# Nanobody design against PTS cellobiose transporter subunit IIA

Target, bacterial PTS cellobiose transporter subunit IIA: MAYTLHLEQVSFEIILHAGNARSSAMEALQHVKNNEYDSGNQKIQEAEAELLQAHQAQNRLLQKEAQGEGLSPNLLLIHAQDHLMTSMTVKDVAKEMIHLYQELRSGKQK

Starting nanobody, numbered sequentially: DVQLVESGGGLVQAGGSLRLSCAASGFTISDAYTYWGRQAPGKGREWVSFISDRGGITAYASSVKGRFTISRDNAKNTLYLQMNNLKPEDTALYYCAKSDGPDLDYPDSWGQGTQVTVSS

Computed backbone of the complex, before any changes:
Amino acid sequence: MAYTLHLEQVSFEIILHAGNARSSAMEALQHVKNNEYDSGNQKIQEAEAELLQAHQAQNRLLQKEAQGEGLSPNLLLIHAQDHLMTSMTVKDVAKEMIHLYQELRSGKQK
Amino acid sequence: DVQLVESGGGLVQAGGSLRLSCAASGFTISDAYTYWGRQAPGKGREWVSFISDRGGITAYASSVKGRFTISRDNAKNTLYLQMNNLKPEDTALYYCAKSDGPDLDYPDSWGQGTQVTVSS
């Protein structure tokens, strides 16, 4: 009971934090499209902070596994890992798109 | 038919508290994943807090952890959000949502929301 509940707790923490990170990263792109680069960078920082929380939740499971107390993965944990990895990718791409917008616009004299 | 009706919003000073309620009908709240989200003007939606179908698992966004508490009363079929130490950045339309599974991005149903405004 307590062992299974702990796995579910970590999985849902990952899902929640990853979802908010993806949302913040997408919001950053909306800011950049409107030439609001400071706000865009702030949203990327928020996305990174959320991903750190998800990673810290994942680390609690990795520490249990390293101590010989690991859990068998289940579909919920696999789903949580999908959210974490895809949200990290969206955040990384959004960061690169912000840089691309800056370079394209800084090359124009307007 | 599934309905989620939020209440308890209002205007509050920074540092104050509010308790939001979400009355559910058309489904049994203990059979679903339920959560609170919020949306400030001109911003994207943010998932605030979550409680699992069995009620043993709760999770919170980092921006509210330690200040907000999600709970429910299965007898009243009602979800709650206790909000303490409110800050101006908590100003938003707060809504509850439900899902048959753990995917927070695609709720099956959501309410119209209740406005929370935090003044400094």

All structures and binding effects described here are computed predictions rather than measurements.

## Design 1: Phe50Leu/Ile57Ala

Phe50Leu/Ile57Ala shrinks two hydrophobic side chains in CDR2 of the starting nanobody, which cannot be placed reliably enough to assign contacts. The design is predicted to outperform the start and becomes the parent sequence. Leu50 rests against target Phe12 and Leu16, and Ala57 against target Glu8, Gln9 and Phe12. The smaller side chains probably let CDR2 settle onto this helix, though their contributions are not separated here.

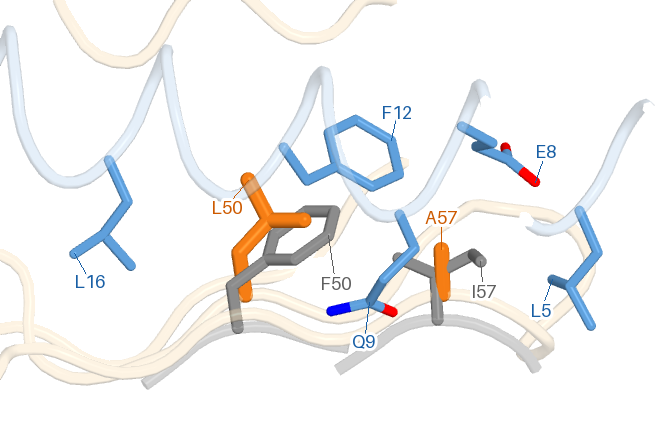
Phe50Leu and Ile57Ala, with old side chains in gray and new ones in orange, beside target Leu5, Glu8, Gln9, Phe12 and Leu16 in blue. These views use one predicted model apiece and draw its polar contacts as dashes; the discussion ignores those that don't recur across predictions.

## Design 2: Tyr33Trp/Leu50Val/Ala57Asn

Tyr33Trp/Leu50Val/Ala57Asn alters one CDR1 and two CDR2 residues, all of which touch target Phe12. When these substitutions enter the parent sequence, predicted binding declines, and they are dropped. No reliable binding geometry remains. A larger ring, a shorter branched chain and a polar amide may together spoil the fit around the target's phenylalanine.

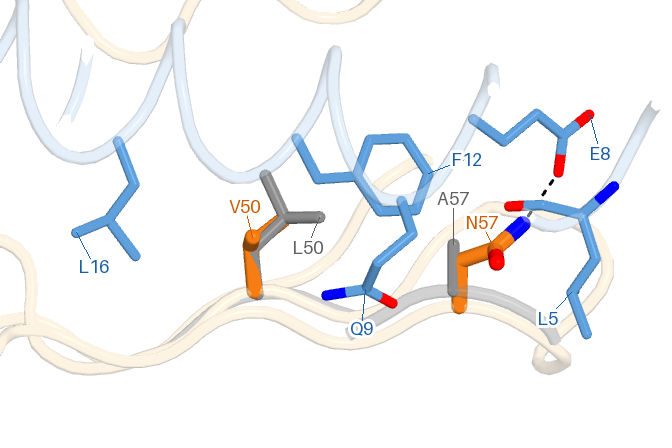
Leu50Val and Ala57Asn with target Leu5, Glu8, Gln9, Phe12 and Leu16.

## Design 3: Asp105Phe

Asp105Phe replaces a CDR3 residue that forms a salt bridge with target Arg22. The substitution leaves predicted affinity about the same and is not carried forward. Phe105 lies against target Gly19, Arg22 and His83, so the new packing seems roughly to repay the lost charge pair.

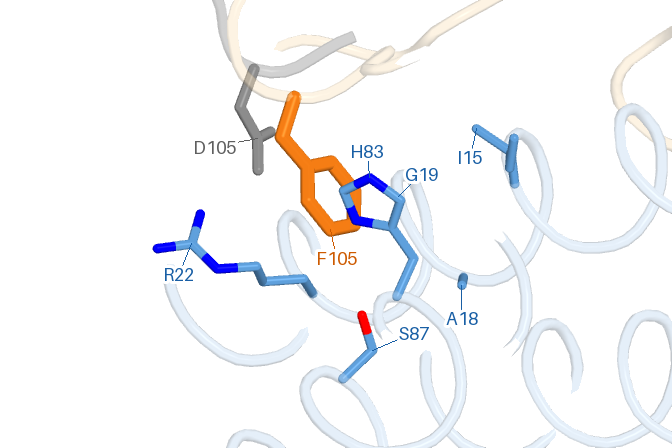
Asp105Phe among target residues including Gly19, Arg22 and His83.

## Design 4: Ile51Val/Ser99Phe

Ile51Val/Ser99Phe changes a CDR2 and a CDR3 residue, neither in consistent contact with the target. The predicted effect on binding is an improvement, and both substitutions join the parent sequence.

Val51 only grazes target Phe12, and Phe99 target Ile15. Elsewhere, binder Tyr33 gains a hydrogen bond to target Glu8 and contact with target Leu76, and binder Trp47 reaches target Ile15, while binder Asp103 leaves target His79. The benefit may come largely from better seating of the neighboring residues.

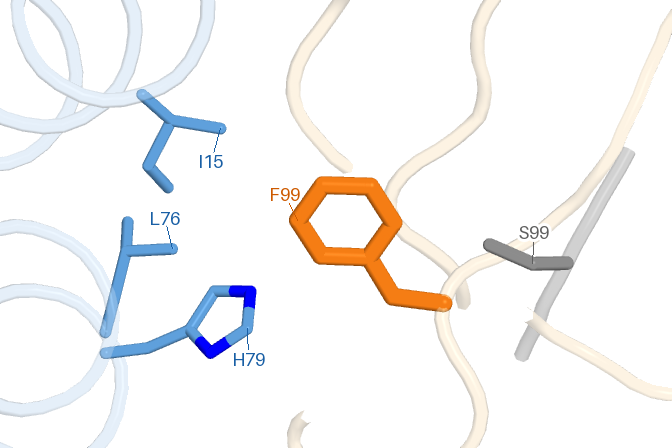
Ser99Phe with target Ile15, Leu76 and His79.

## Design 5: Thr34Pro/Asp100Ser/Gly101Leu

Thr34Pro/Asp100Ser/Gly101Leu replaces one CDR1 and two CDR3 residues that make no lasting target contact. The design outperforms the parent sequence in the prediction and takes its place.

Leu101 nestles against target Leu75, Leu76 and His79, and binder Phe99 now meets the latter two. Binder Asp53 moves away from the like charge of target Glu8, although binder Tyr33 loses its hydrogen bond and binder Leu104 leaves target His79. Burial of the target's leucine pair is a plausible reason for the gain, but Pro34 and Ser100, still off the target, may help through loop shape.

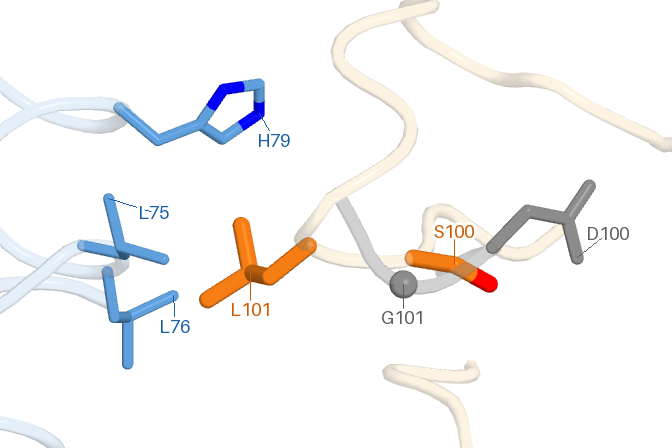
Asp100Ser and Gly101Leu with target Leu75, Leu76 and His79.

## Design 6: Tyr33Asn/Val51Ile

Tyr33Asn/Val51Ile removes a ring that spans target Phe12 and Leu76 and enlarges a valine that just brushes Phe12. With this pair introduced, modelled binding declines, so the parent sequence stays.

Asn33 reaches only target Phe12, and Ile51 remains peripheral. Binder Leu50 gains target Ile15, but binder Ala57 loses target Gln9 and binder Asp53 nears target Glu8. Asparagine is probably too small and polar to bridge the two hydrophobic side chains.

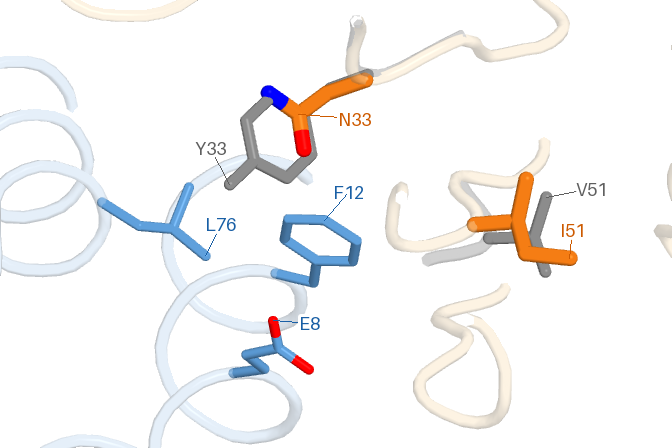
Tyr33Asn and Val51Ile with target Glu8, Phe12 and Leu76.

## Design 7: Leu50Val/Ser52Ala/Tyr106Arg

Leu50Val/Ser52Ala/Tyr106Arg changes a leucine on target Phe12 and Leu16, a serine on Phe12 and a CDR3 tyrosine on target His83. The substitutions give a severely compromised predicted affinity and are discarded.

Val50 and Ala52 touch only target Phe12, and Arg106 finds no stable partner. Binder Tyr33, Ala57 and Ala59 lose target Leu76, Phe12 and Leu16, respectively. Packing appears to loosen in several places, with no single substitution clearly responsible.

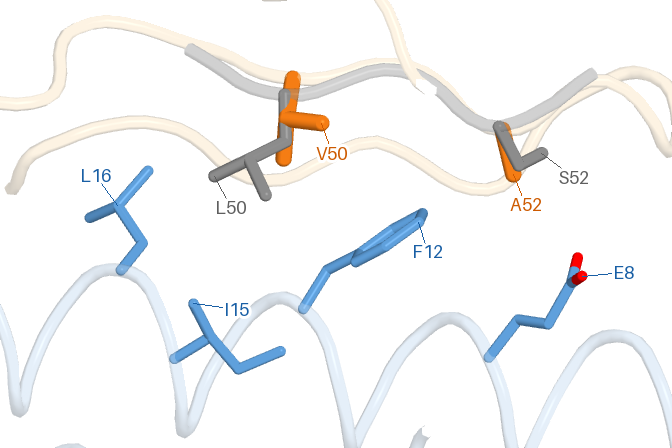
Leu50Val and Ser52Ala with target Glu8, Phe12, Ile15 and Leu16.

## Design 8: Tyr33Asn/Val51Ile/Arg54Gly

Tyr33Asn/Val51Ile/Arg54Gly repeats the substitutions of design 6, next to target Phe12 and Leu76, and also removes a CDR2 arginine with no persistent target contact. Judged against the parent sequence, the effect is a large reduction in predicted binding, and nothing is retained.

Asn33 and Ile51 merely skim target Phe12, and binder Phe99 loses target Leu76. The steeper fall than in design 6 points to Arg54Gly, at least in this combination. Direct contacts at that position do not explain it, though glycine may make the loop too flexible.

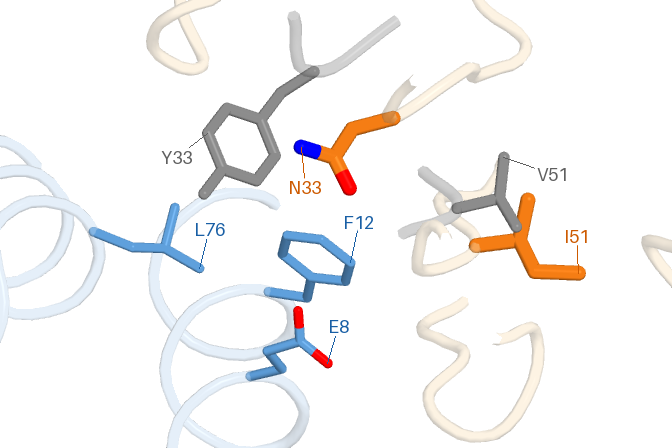
Tyr33Asn and Val51Ile beside target Glu8, Phe12 and Leu76.

## Design 9: Ser52Tyr/Leu101Trp/Leu104Thr

Ser52Tyr/Leu101Trp/Leu104Thr replaces the serine on target Phe12, the leucine on target Leu75, Leu76 and His79, and a leucine currently without a regular partner. The design is predicted to fall far short of the parent sequence and is set aside. The nanobody can no longer be positioned with confidence. Either new aromatic ring may be too bulky for the space it inherits.

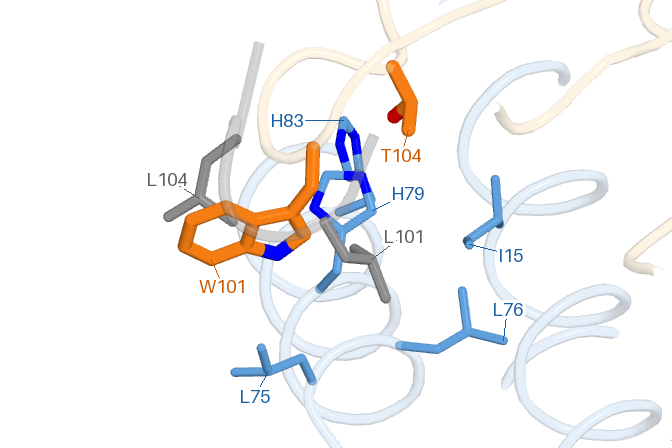
Leu101Trp and Leu104Thr with target Ile15, Leu75, Leu76, His79 and His83.

## Design 10: Leu50Phe

Leu50Phe restores the starting residue where leucine meets target Phe12 and Leu16. When it alone is introduced, predicted binding declines sharply, so leucine stays.

Phe50 keeps both partners and adds target Ile15, and binder Leu104 regains target His79, but binder Ala59 comes away from target Leu16. The rigid ring may prop the neighboring strand off the helix. Touching more of the target need not mean fitting it better.

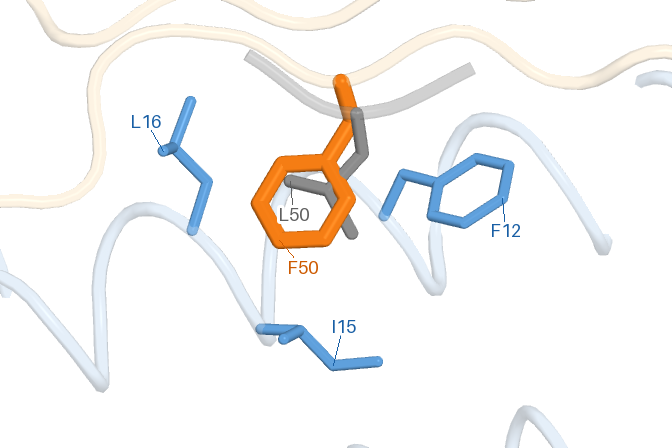
Leu50Phe with target Phe12, Ile15 and Leu16.

## Design 11: Tyr33Leu/Leu50Trp

Tyr33Leu/Leu50Trp changes two residues that share target Phe12 and also reach target Leu76 and Leu16, respectively. The pair gives a much weaker predicted affinity and is not kept. No dependable arrangement of the complex emerges. Crowding by Trp50 would agree with design 10, but losing the tyrosine could also contribute.

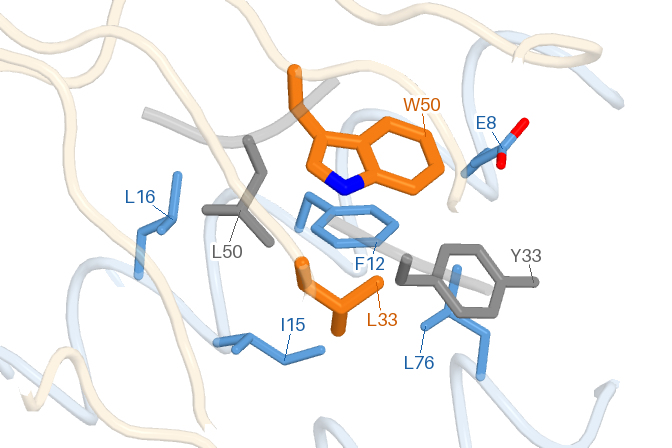
Tyr33Leu and Leu50Trp with target Glu8, Phe12, Ile15, Leu16 and Leu76.

## Design 12: Ser52Met/Gly56Leu

Ser52Met/Gly56Leu enlarges two CDR2 residues, a serine against target Phe12 and a glycine in faint contact with target Leu5. The computed effect on binding is a large reduction, leaving the parent sequence unchanged.

Met52 touches target Glu8 and Phe12, while Leu56 still hardly reaches Leu5. In CDR3, Phe99 loses target Leu76 and His79, and Leu101 also loses Leu76. Extra bulk in CDR2 may tilt the nanobody and lift CDR3 from its hydrophobic patch.

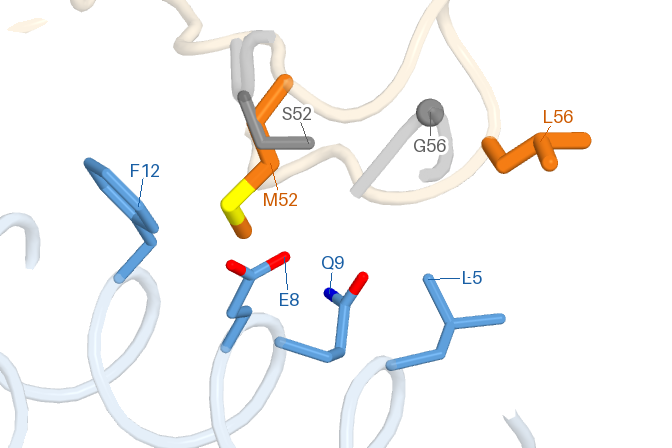
Ser52Met and Gly56Leu with target Leu5, Glu8, Gln9 and Phe12.

## Design 13: Gly55Tyr/Ala57Val

Gly55Tyr/Ala57Val replaces a glycine with no settled contact and the alanine on target Glu8, Gln9 and Phe12. The design is predicted to underperform the parent sequence and is dropped.

Tyr55 lies along target Met1, Thr4 and Leu5, and binder Ser52 gains a hydrogen bond to target Glu8. However, Val57 trades target Phe12 for Leu5, and binder Ala59 loses target Leu16. New contacts near the target's N-terminus apparently do not compensate for looser central packing.

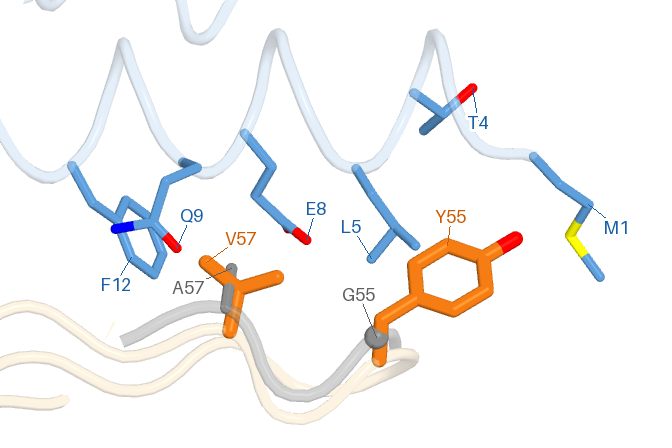
Gly55Tyr and Ala57Val with target Met1, Thr4, Leu5, Glu8, Gln9 and Phe12.

## Design 14: Gly56Asp

Gly56Asp adds a short acidic side chain where glycine only grazes target Leu5. With this substitution, predicted binding improves, and the design becomes the parent sequence. Asp56 makes fuller contact with Leu5, though it also sits near the like charge of target Glu8. The added packing, or a less flexible turn, may outweigh that repulsion.

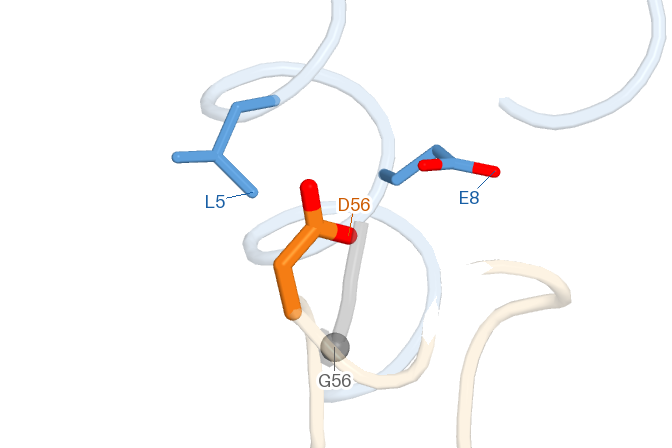
Gly56Asp with target Leu5 and Glu8.

## Design 15: Tyr33Leu/Asp56Pro

Tyr33Leu/Asp56Pro replaces the tyrosine on target Phe12 and Leu76 and the aspartate beside target Leu5 and Glu8. Together they severely compromise predicted affinity, and neither is adopted.

Leu33 retains only target Phe12, while Pro56 still meets Leu5. Binder Phe99 loses target Ile15 and Leu76, binder Tyr106 loses target His83, and binder Asp53 approaches target Glu8. A salt bridge from binder Asp105 to target Arg22 does not make up the difference. The missing ring may leave CDR3 unsupported, or proline may distort CDR2.

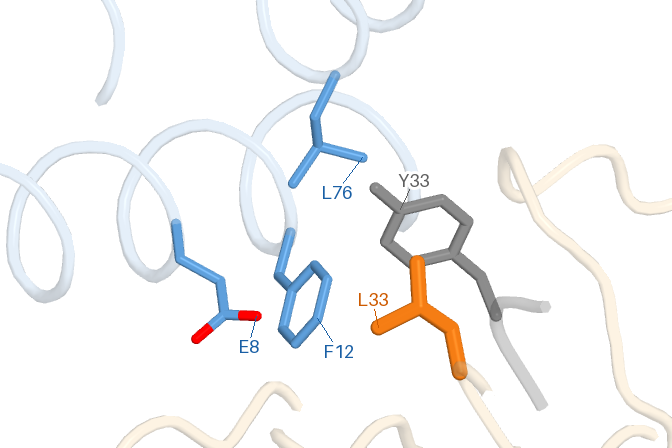
Tyr33Leu with target Glu8, Phe12 and Leu76.

## Design 16: Leu104Met

Leu104Met changes a CDR3 leucine that, in the current parent sequence, again leans on target His79. The predicted effect on binding is neutral, and leucine is retained. Met104 makes the same contact, which suggests that a similarly sized hydrophobic side chain serves about equally well here.

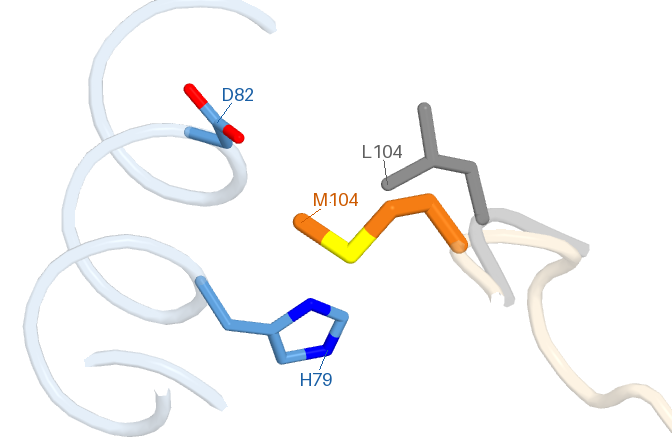
Leu104Met with target His79 and Asp82.

## Design 17: Ser52Tyr/Leu104Ser

Ser52Tyr/Leu104Ser enlarges the serine on target Phe12 and shortens the leucine on target His79. In the prediction, the design greatly underperforms the parent sequence and is discarded. It has no trustworthy placement on the target. As in designs 9 and 12, crowding at position 52 is a likely cause, although none of these designs changes that position alone.

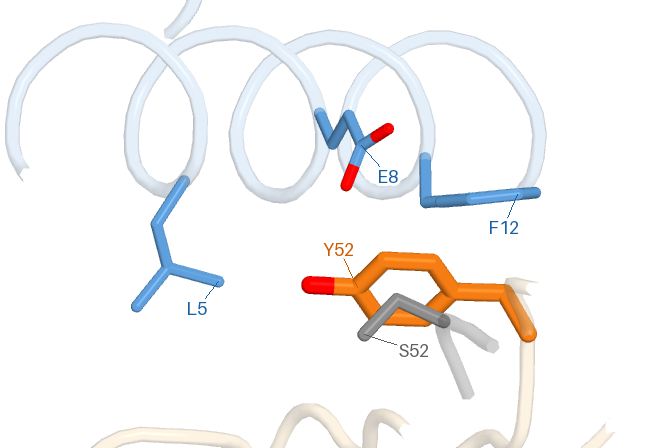
Ser52Tyr with target Leu5, Glu8 and Phe12.

## Design 18: Val51Ile/Phe99Ser

Val51Ile/Phe99Ser reverses the substitutions of design 4. The valine only brushes target Phe12, whereas the phenylalanine now sits among target Ile15, Leu76 and His79. When the pair is introduced, predicted binding declines, and the parent sequence stands.

Ile51 remains marginal and Ser99 holds no target residue. Binder Leu50 and Ala59 lose target Leu16, and binder Leu101 loses target Leu75. Binder Pro102 meets target Ile15 and binder Trp47 hydrogen-bonds to that isoleucine's backbone, but these gains probably cannot replace the ring's packing.

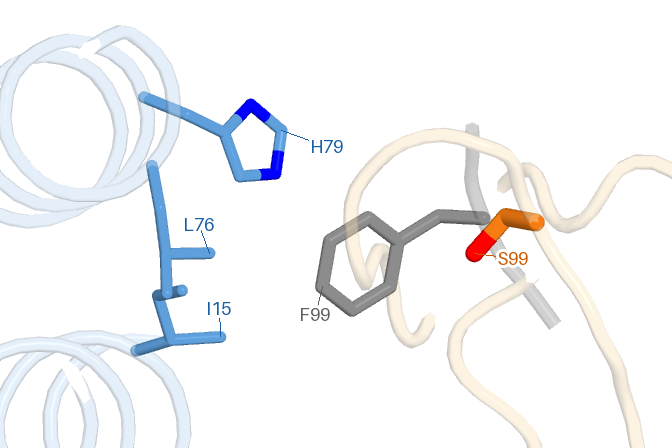
Phe99Ser with target Ile15, Leu76 and His79.

## Design 19: Leu50Tyr

Leu50Tyr puts a phenol ring where leucine contacts target Phe12 and Leu16. The substitution gives a far lower predicted affinity and is not carried forward. Tyr50 keeps only Phe12, binder Phe99 loses its packing against target Ile15, Leu76 and His79, and binder Asp53 nears target Glu8. The ring is probably too large, and its hydroxyl may be costly to bury.

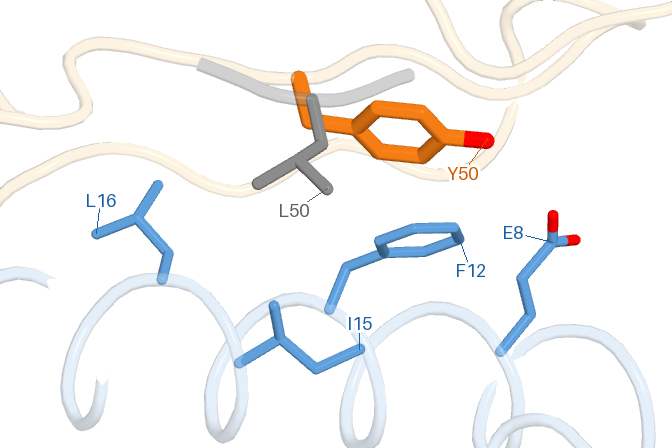
Leu50Tyr with target Glu8, Phe12, Ile15 and Leu16.

## Final design

Design 14 is the best overall, carrying Thr34Pro/Phe50Leu/Ile51Val/Gly56Asp/Ile57Ala/Ser99Phe/Asp100Ser/Gly101Leu. It is predicted to bind far better than the starting nanobody, with moderate confidence in the modelled interface.

Final sequence: DVQLVESGGGLVQAGGSLRLSCAASGFTISDAYPYWGRQAPGKGREWVSLVSDRGDATAYASSVKGRFTISRDNAKNTLYLQMNNLKPEDTALYYCAKFSLPDLDYPDSWGQGTQVTVSS

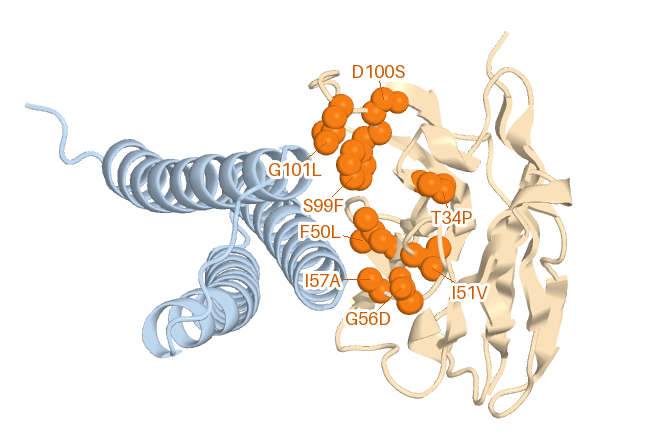
The final complex, with the target in pale blue, the binder in pale orange and side chains that differ from the start as orange spheres.

## What this target wants from a binder

The predictions favor close hydrophobic packing on two helical patches of the target: Phe12, Ile15 and Leu16, and Leu75, Leu76, His79 and His83. The binder's aromatic Tyr33 and Phe99 span both patches, while its Leu101, Tyr106 and a leucine or methionine at 104 cover the second. Framework Trp47 supports the first.

Around target Phe12, the predictions favor compact binder residues: leucine at 50, serine at 52 and alanine at 57, with Ala59 staying on target Leu16. Aspartate is preferred to glycine at 56, beside target Leu5. Single substitutions support the preferences at 50 and 56, whereas those at 33, 52, 57, 99, 101 and 106 rest on combined changes.

The predictions argue against aromatic residues or valine at binder position 50, bulk at 52 or 57, and removal of the rings at 33 and 99. They also disfavor contacts gained at the rim at the expense of packing on the two central patches.